# Fitting a helical minibinder to the ISPsy14 transposase

A tryptophan on a loop, with its broad, flat indole ring, is the most distinctive residue of this site on ISPsy14, a transposase from Escherichia. The sequence used here may be only one domain of the protein.

The target sequence: MKKVRVHADYHVEIDKHYYSVPCSLLGQQLEAWISGELVRLFNQGQEVAVHPRKRTYGYSTRNEHMPEAHRQHATWTPERLLEWAGHIGSETHSYVLHILNSRPHPEQSYCFCLGLLNLHKKYSKARLNAACARALKTKVWRLSGIKSILEKGLDKQPVQDPKPDLLSTMEHENVRGSEYYH

The starting minibinder, 68 residues long: SPYSDAAFEAMDRMFDLYLEAIRTGDIENLEAQLRRIMREGDFSPADQEMLQEFMQFLMGMAEAAQNQ

A model of the two together, with the target as the first chain:
Amino acid sequence: MKKVRVHADYHVEIDKHYYSVPCSLLGQQLEAWISGELVRLFNQGQEVAVHPRKRTYGYSTRNEHMPEAHRQHATWTPERLLEWAGHIGSETHSYVLHILNSRPHPEQSYCFCLGLLNLHKKYSKARLNAACARALKTKVWRLSGIKSILEKGLDKQPVQDPKPDLLSTMEHENVRGSEYYH
Amino acid sequence: SPYSDAAFEAMDRMFDLYLEAIRTGDIENLEAQLRRIMREGDFSPADQEMLQEFMQFLMGMAEAAQNQ
């Protein structure tokens, strides 16, 4: 008999191999009974999982142990995207919040936001945050626009005088509308 | 924020793995790769909860893409 802790991925480790358990047992300590052929896992005397014993590195995962949300649809948490954006900067948080609230199709917003946040790896957190600040002020709502700001270094320049925004926005929107649907 | 810098860096790595899986069509190994990232780090319980949720989110998107 061996005591094992359920990891965050709802597996227990025994001899460098990982065995799934019901996800409801996350964080609990189980008792493992190991024979030559089986791994049997108990929670307070009740058997909760049985697996063929493996002696090599790897994962033995049963589908019925998966969380319900994982099996049915993506676990969508806009709050997690917002926390990630806030970790980059406050203007990035505000920009992502606006995008999430303004889209008719959440899936499109998710990819936009993840692509946006990923830009910090190429340009830095500070530059991405400044680009988001500029984009909020100049009403740039497309990822290609954020990329253009960063590529041209416009995030390092103050927004002093507004351009003729109505005409420019109409021209950019028509061109960006075509590109947006790509 | 109750989350460490390391947890956000792990999320970056997890997203890179997702993008590669989508690009190559090799989604079969994605979950194992994401779980390895979570195991390799020294994460608090709060970090672990956030990373678990993010993995579920990425796997859901990958499954939706595969079923188109």
């Amino acid at each position: 008999m061996k005591k094992v802790r359920v990891h965050a991925d709802y597996h227990v480790e025994i001899d460098k191999h990982y065995y799934s358990v019901p996800c409801s047992l996350l964080g609990q300590q189980l008792e493992a009974w190991i024979s030559g052929e089986l791994v049997r896992l108990f929670n307070q005397g009740q058997e909760v999982a049985v697996h063929p014993r493996k002696r090599t590195y790897g994962y033995s995962t049963r589908n019925e142990h998966m969380p319900e949300a994982h099996r049915q649809h993506a676990t969508w948490t806009p709050e997690r995207l917002l926390e990630w954006a806030g970790h980059i900067g406050s203007e990035t948080h505000s920009y992502v919040l606006h995008i999430l609230n303004s889209r008719p199709h959440p899936e499109q917003s998710y990819c936009f936001c993840l692509g946006l946040l990923n830009l910090h790896k190429k340009y830095s957190k500070a530059r991405l945050n400044a680009a988001c600040a500029r984009a909020l002020k100049t009403k740039v709502w497309r990822l290609s626009g954020i990329k253009s700001i960063l590529e041209k270094g416009l995030d390092k320049q103050p927004v002093q005088d507004p351009k003729p925004d109505l005409l420019s926005t109409m021209e950019h929107e028509n061109v960006r509308g075509s590109e947006y649907y790509h | 924020s109750p989350y460490s810098d390391a947890a956000f860096e792990a999320m970056d790595r997890m997203f890179d793995l997702y993008l590669e899986a989508i690009r190559t069509g090799d989604i079969e190994n994605l979950e194992a790769q994401l779980r390895r990232i979570m195991r390799e780090g020294d994460f608090s319980p709060a970090d672990q909860e956030m990373l678990q949720e993010f993995m579920q989110f990425l796997m859901g998107m990958a499954e939706a893409a595969q079923n188109q």

No experiment stands behind the structures or binding outcomes described here; all are computed predictions. Each mutant was made from the running best and compared with it, and all substitutions were in the binder.

## The binder's N-terminal loop and helices

The first mutant, Y3→K/E31→K, placed lysines in the N-terminal loop and helix 2. The starting design had no reliable position on the target, so neither old residue had contacts that could be assigned. The pair impaired predicted binding. The mutant could not be placed reliably either, leaving no structural explanation.

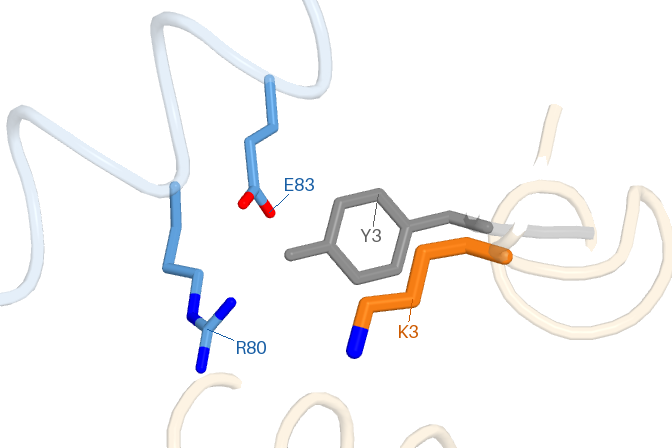
Y3→K near target R80 and E83, with the old side chain in gray, the new one in orange and target residues in blue. In every panel, a dashed line is a polar contact in that particular model; the discussion ignores those that don't recur across predictions.

F8→S/E53→Y removed a ring from helix 1 and added one to helix 3, again at positions without known partners. Given these substitutions, binding was expected to diminish. The binding mode remained uncertain, and the two effects could not be separated.

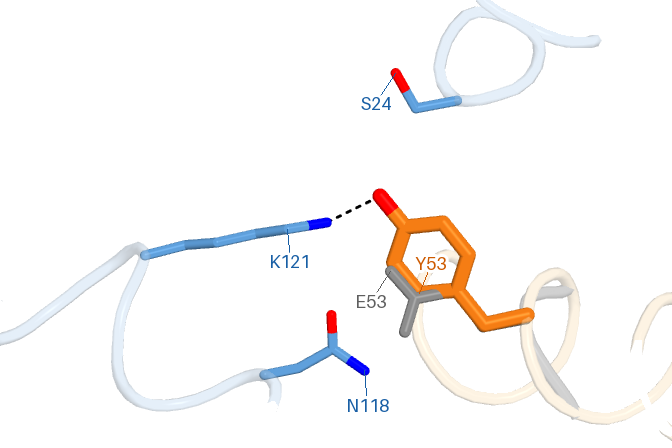
E53→Y with target S24, N118 and K121, the old binder overlaid on the new pose.

F8→Y/R35→E added a hydroxyl in helix 1 and reversed a charge in helix 2, where contacts were still undefined. Against the running best, predicted binding came out roughly tied. No trustworthy arrangement emerged, and the starting design was retained.

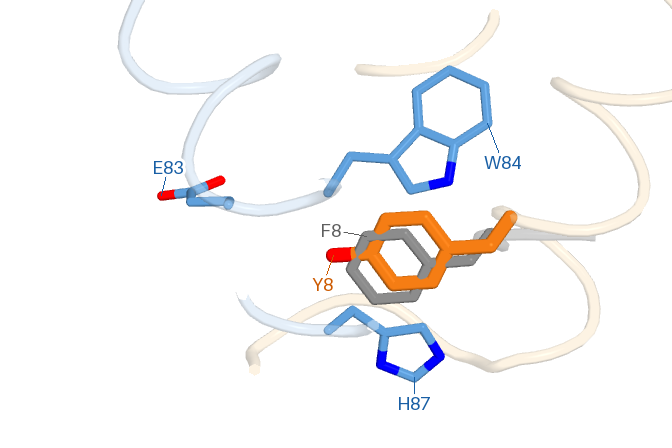
F8→Y beside target E83, W84 and H87.

F15→Y added a hydroxyl to another helix 1 ring with no assignable partners. For this mutant, the predicted strength of binding grew, and it became the running best. The binder now took up a definite position, with Y15 against target L114 and N118. Tyrosine plausibly suited this mixed surface, offering a ring to the leucine and a polar tip to the surroundings of the asparagine, although no hydrogen bond was identified.

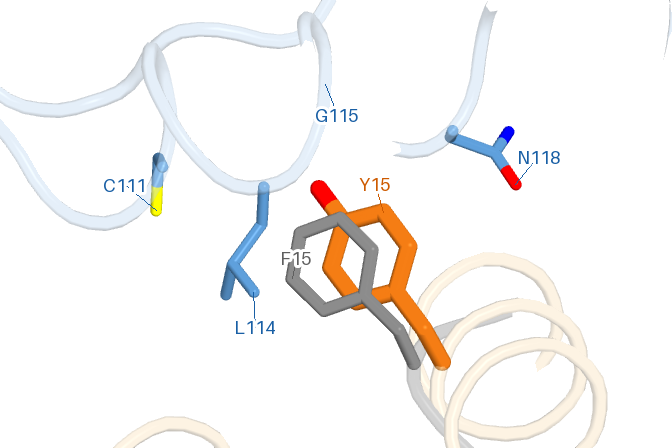
F15→Y among target C111, L114, G115 and N118.

## The polar margins of the interface

R36→G removed a helix 2 side chain that only grazed target Y57 and Y59. As for binding, the mutant was predicted to hold the target much like the running best, and it was not kept. G36 made no lasting contact and the binder shifted, suggesting that the arginine had contributed little.

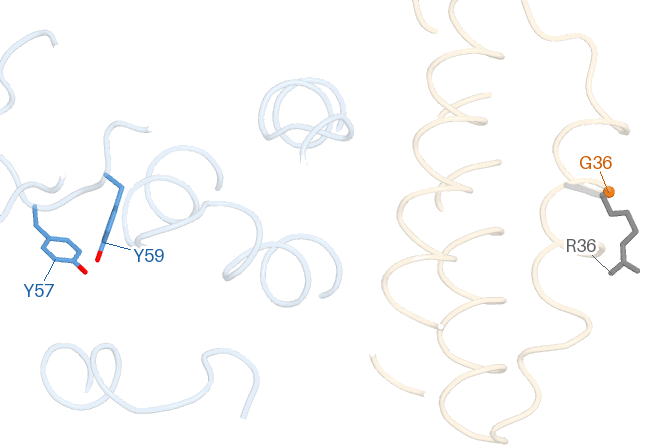
R36→G near target Y57 and Y59.

D12→L/R39→S replaced two hydrogen-bonding residues. Binder D12 had bonded to target H120 and rested against H120 and K121, while binder R39 had bonded to target Y18 and Y59. For predicted binding, the pair was severely detrimental. The binder no longer had a dependable position. Leucine's side chain cannot hydrogen-bond and serine lacks arginine's reach, so either loss could have been responsible.

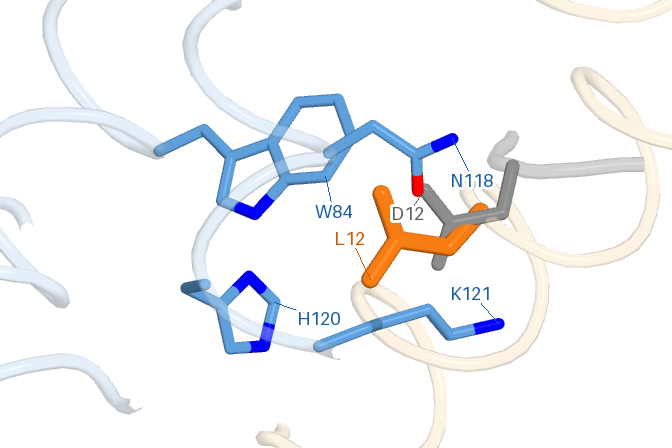
D12→L with target W84, N118, H120 and K121.

Y3→P/Y15→F replaced two tyrosines. Binder Y3 had hydrogen-bonded to target R80 and leaned on E83, and binder Y15 had met target L114 and N118. This combination is worth a look because it impaired modelled binding. Placement became uncertain again, consistent with undoing the earlier gain at position 15, though proline may have added a cost of its own.

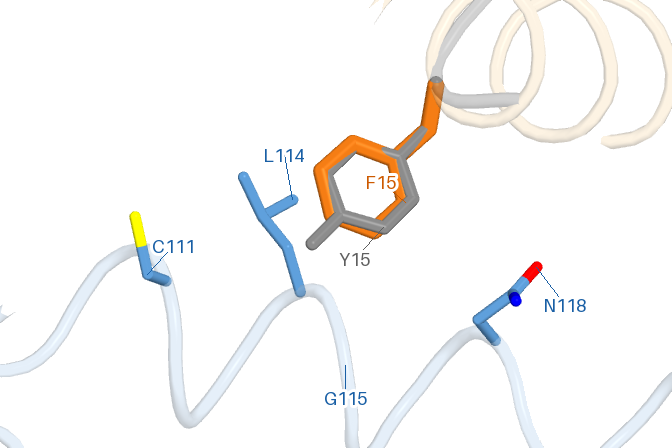
Y15→F near target C111, L114, G115 and N118, the mutant overlaid on the earlier pose.

## Around target W76, W84 and R80

M11→L/E49→K changed a helix 1 methionine that lay against target W76 and W84, and a helix 3 glutamate that brushed target R80. Given this pair, binding was expected to improve, and both substitutions entered the running best. L11 kept both tryptophan contacts, and binder M50 gained one with W76. K49, however, sat near the similarly positive R80. The less flexible leucine may have fitted the rings well enough to outweigh that repulsion, but neither substitution was tested alone.

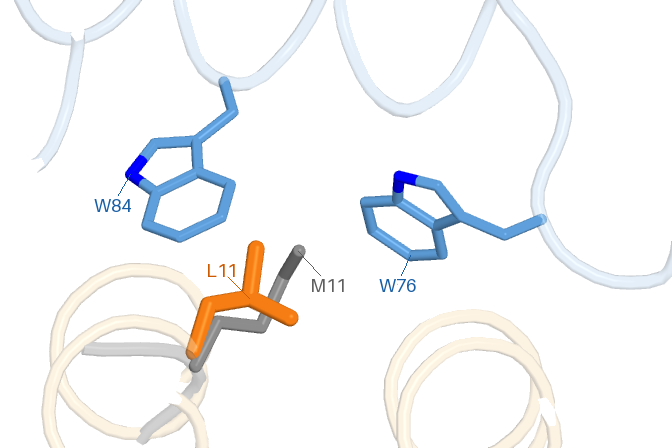
M11→L beside target W76 and W84, the old binder overlaid on the new pose.

K49→L/F54→R removed that lysine near target R80 and replaced a helix 3 ring that touched target W76, W84 and L114. In predicted binding, the advantage went to the running best by a wide margin. No reliable complex remained. The likelier cause was arginine, which would bring a charge into a hydrophobic cluster, overwhelming any relief from repulsion at position 49.

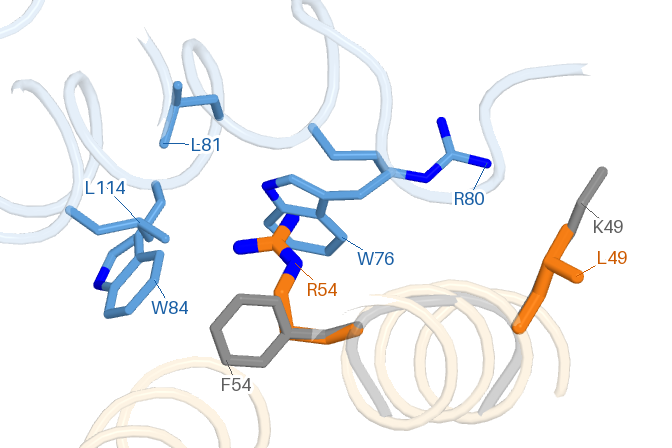
F54→R and K49→L with target W76, R80, L81, W84 and L114, the mutant overlaid on the earlier pose.

## Facing target H120 and K121

D12→F/D16→T replaced two aspartates one helical turn apart. Binder D12 had supplied the hydrogen bond to target H120, and binder D16 a salt bridge to target K121. For this mutant, the computed strength of binding shrank sharply. Its position was unresolved, probably because two neutral residues, one of them bulky, could not complement this basic patch.

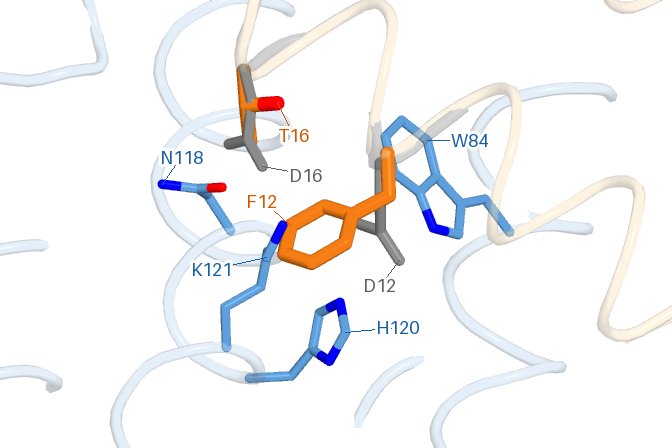
D12→F and D16→T near target W84, N118, H120 and K121, the mutant overlaid on the earlier pose.

D12→T/D16→S exchanged the same partners of target H120 and K121 for small hydroxyl-bearing residues. This binder was predicted to hold the target far more loosely. It too lacked a settled position. Bulk could hardly explain this result, which suggested that the patch called for negative charge or carboxylate geometry, beyond simple polarity.

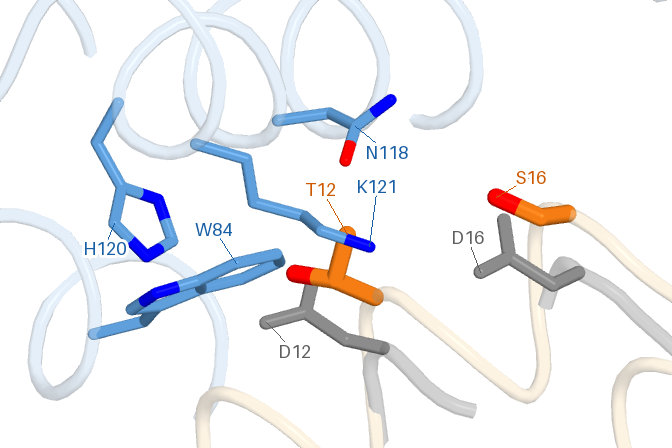
D12→T and D16→S near target W84, N118, H120 and K121.

D12→S/F54→H altered both the aspartate at target H120 and K121 and the ring at target W76, W84 and L114. For modelled binding, the combination was strongly detrimental. New contacts could not be assigned. Serine gave up the charge, and histidine is smaller and more polar than phenylalanine, so both patches may have suffered.

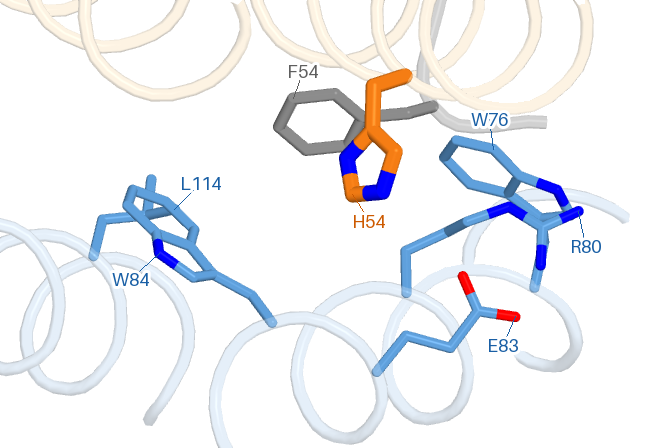
F54→H among target W76, R80, E83, W84 and L114.

## The aromatic surface of target W76, W84, H87 and Y110

F8→Y/G60→A changed a ring nestled against target E83, W84 and H87, along with a helix 3 glycine that had no persistent target contact. The pair merits attention because it impaired predicted binding. Y8 kept W84 and H87 but lost E83, and A60 found no partner. Binder S1 and Y3 also lost contact with target E83, as did binder M50 with target R80. The added hydroxyl may have disturbed the fit around E83.

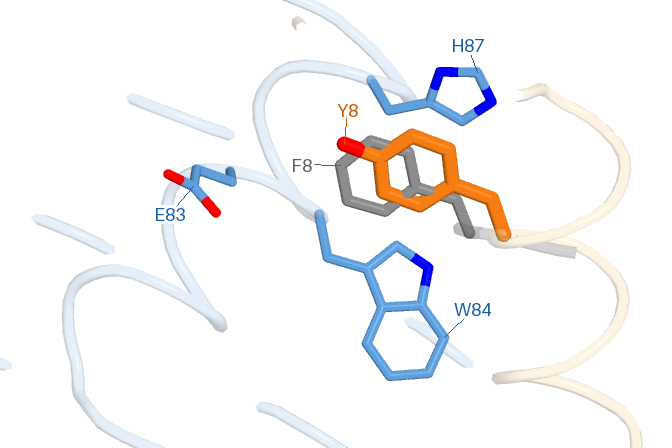
F8→Y with target E83, W84 and H87.

L11→R replaced only the leucine lying against target W76 and W84. Given this substitution, binding was expected to be greatly diminished. The binder could no longer be placed with confidence. Arginine can stack on tryptophan, but this position, which accepted methionine and leucine, apparently needed a nonpolar side chain.

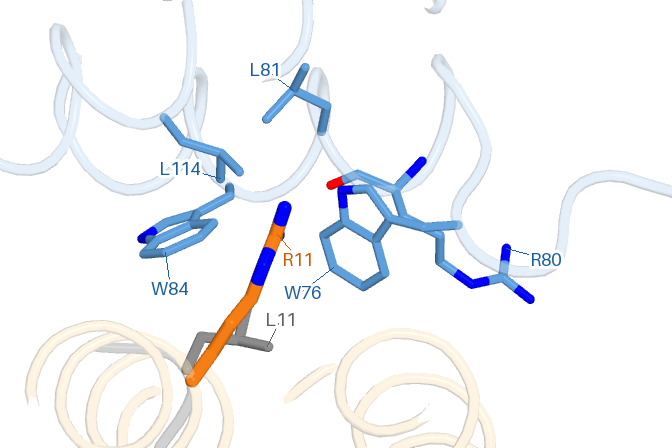
L11→R with target W76, R80, L81, W84 and L114, the mutant overlaid on the earlier pose.

F8→Y/N29→D changed the ring at target E83, W84 and H87 together with a helix 2 asparagine that lacked a regular target partner. In the binding prediction, the running best had the advantage. Y8 again lost E83, and D29 gained no stable contact. The binder shifted, its S1 losing the hydrogen bond to target E83 and its K49 leaving target R80. The similar losses in two mutants pointed to their shared tyrosine. The earlier tie involving F8→Y had come with a different companion, and before there was a defined interface to disturb.

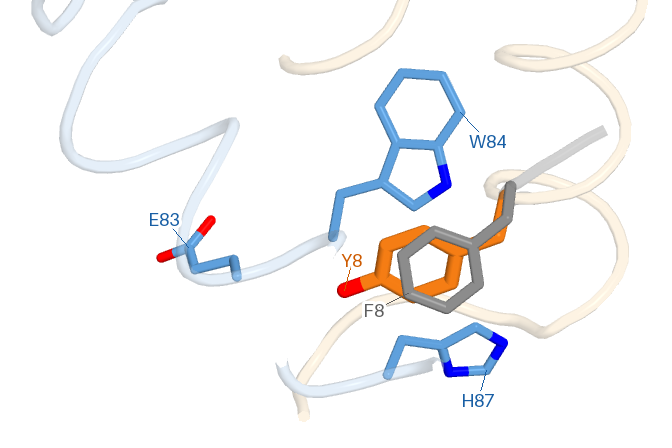
F8→Y next to target E83, W84 and H87.

Y3→H/F57→Y changed the loop tyrosine at target R80 and E83, and a helix 3 ring that rested on target W76, Y110 and L114. For this mutant, the predicted strength of binding grew, and both substitutions were kept. In a shifted pose, binder H3 retained the hydrogen bond to target R80, and binder Y57 stayed against target W76 and Y110. Their respective contacts with E83 and L114 disappeared, as did the bond from binder S1 to target E83. The contacts therefore did not explain the gain, and neither substitution could be credited alone.

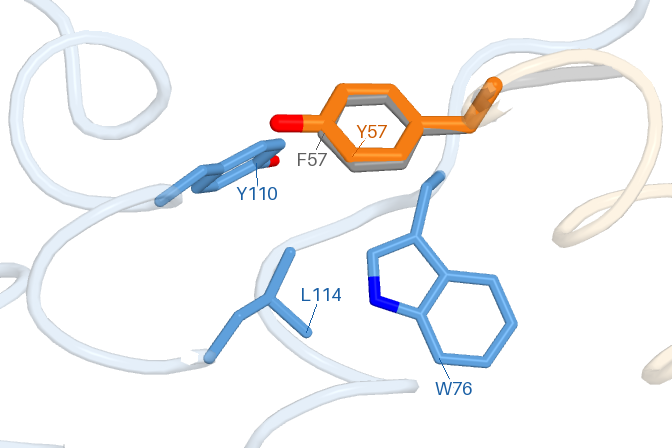
F57→Y with target W76, Y110 and L114, the old binder overlaid on the new pose.

## The interface as a whole

The best design overall carried Y3→H/M11→L/F15→Y/E49→K/F57→Y. It was predicted to bind far better than the start, through a confidently modelled interface.

Its sequence: SPHSDAAFEALDRMYDLYLEAIRTGDIENLEAQLRRIMREGDFSPADQKMLQEFMQYLMGMAEAAQNQ

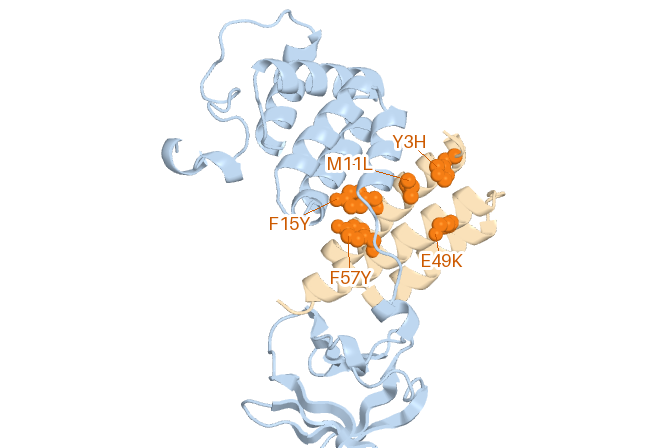
The whole final complex, with the target in pale blue, the binder in pale orange and side chains that differ from the start as orange spheres.

The predictions favored a hydrophobic center, with binder L11 and F54 against target W76 and W84, supported by binder M50 and Y57 on W76. They preferred phenylalanine at binder position 8, beside target E83, W84 and H87, but tyrosine at position 15, beside target L114 and N118. The value of a hydroxyl thus seemed to depend on its surroundings.

Around that center, they favored aspartates at binder positions 12 and 16, facing target H120 and K121, and a hydrogen-bonding residue at position 3 for target R80. The final model also had binder D5 hydrogen-bonded to target H87 and binder E53 in a salt bridge with target R80, though neither contact was tested in isolation.

The changes to avoid, judging by predictions drawn mostly from paired substitutions, were a positive charge at binder position 11, charged or polar residues at 54, an added hydroxyl at 8, and neutral replacements for the aspartates at 12 and 16.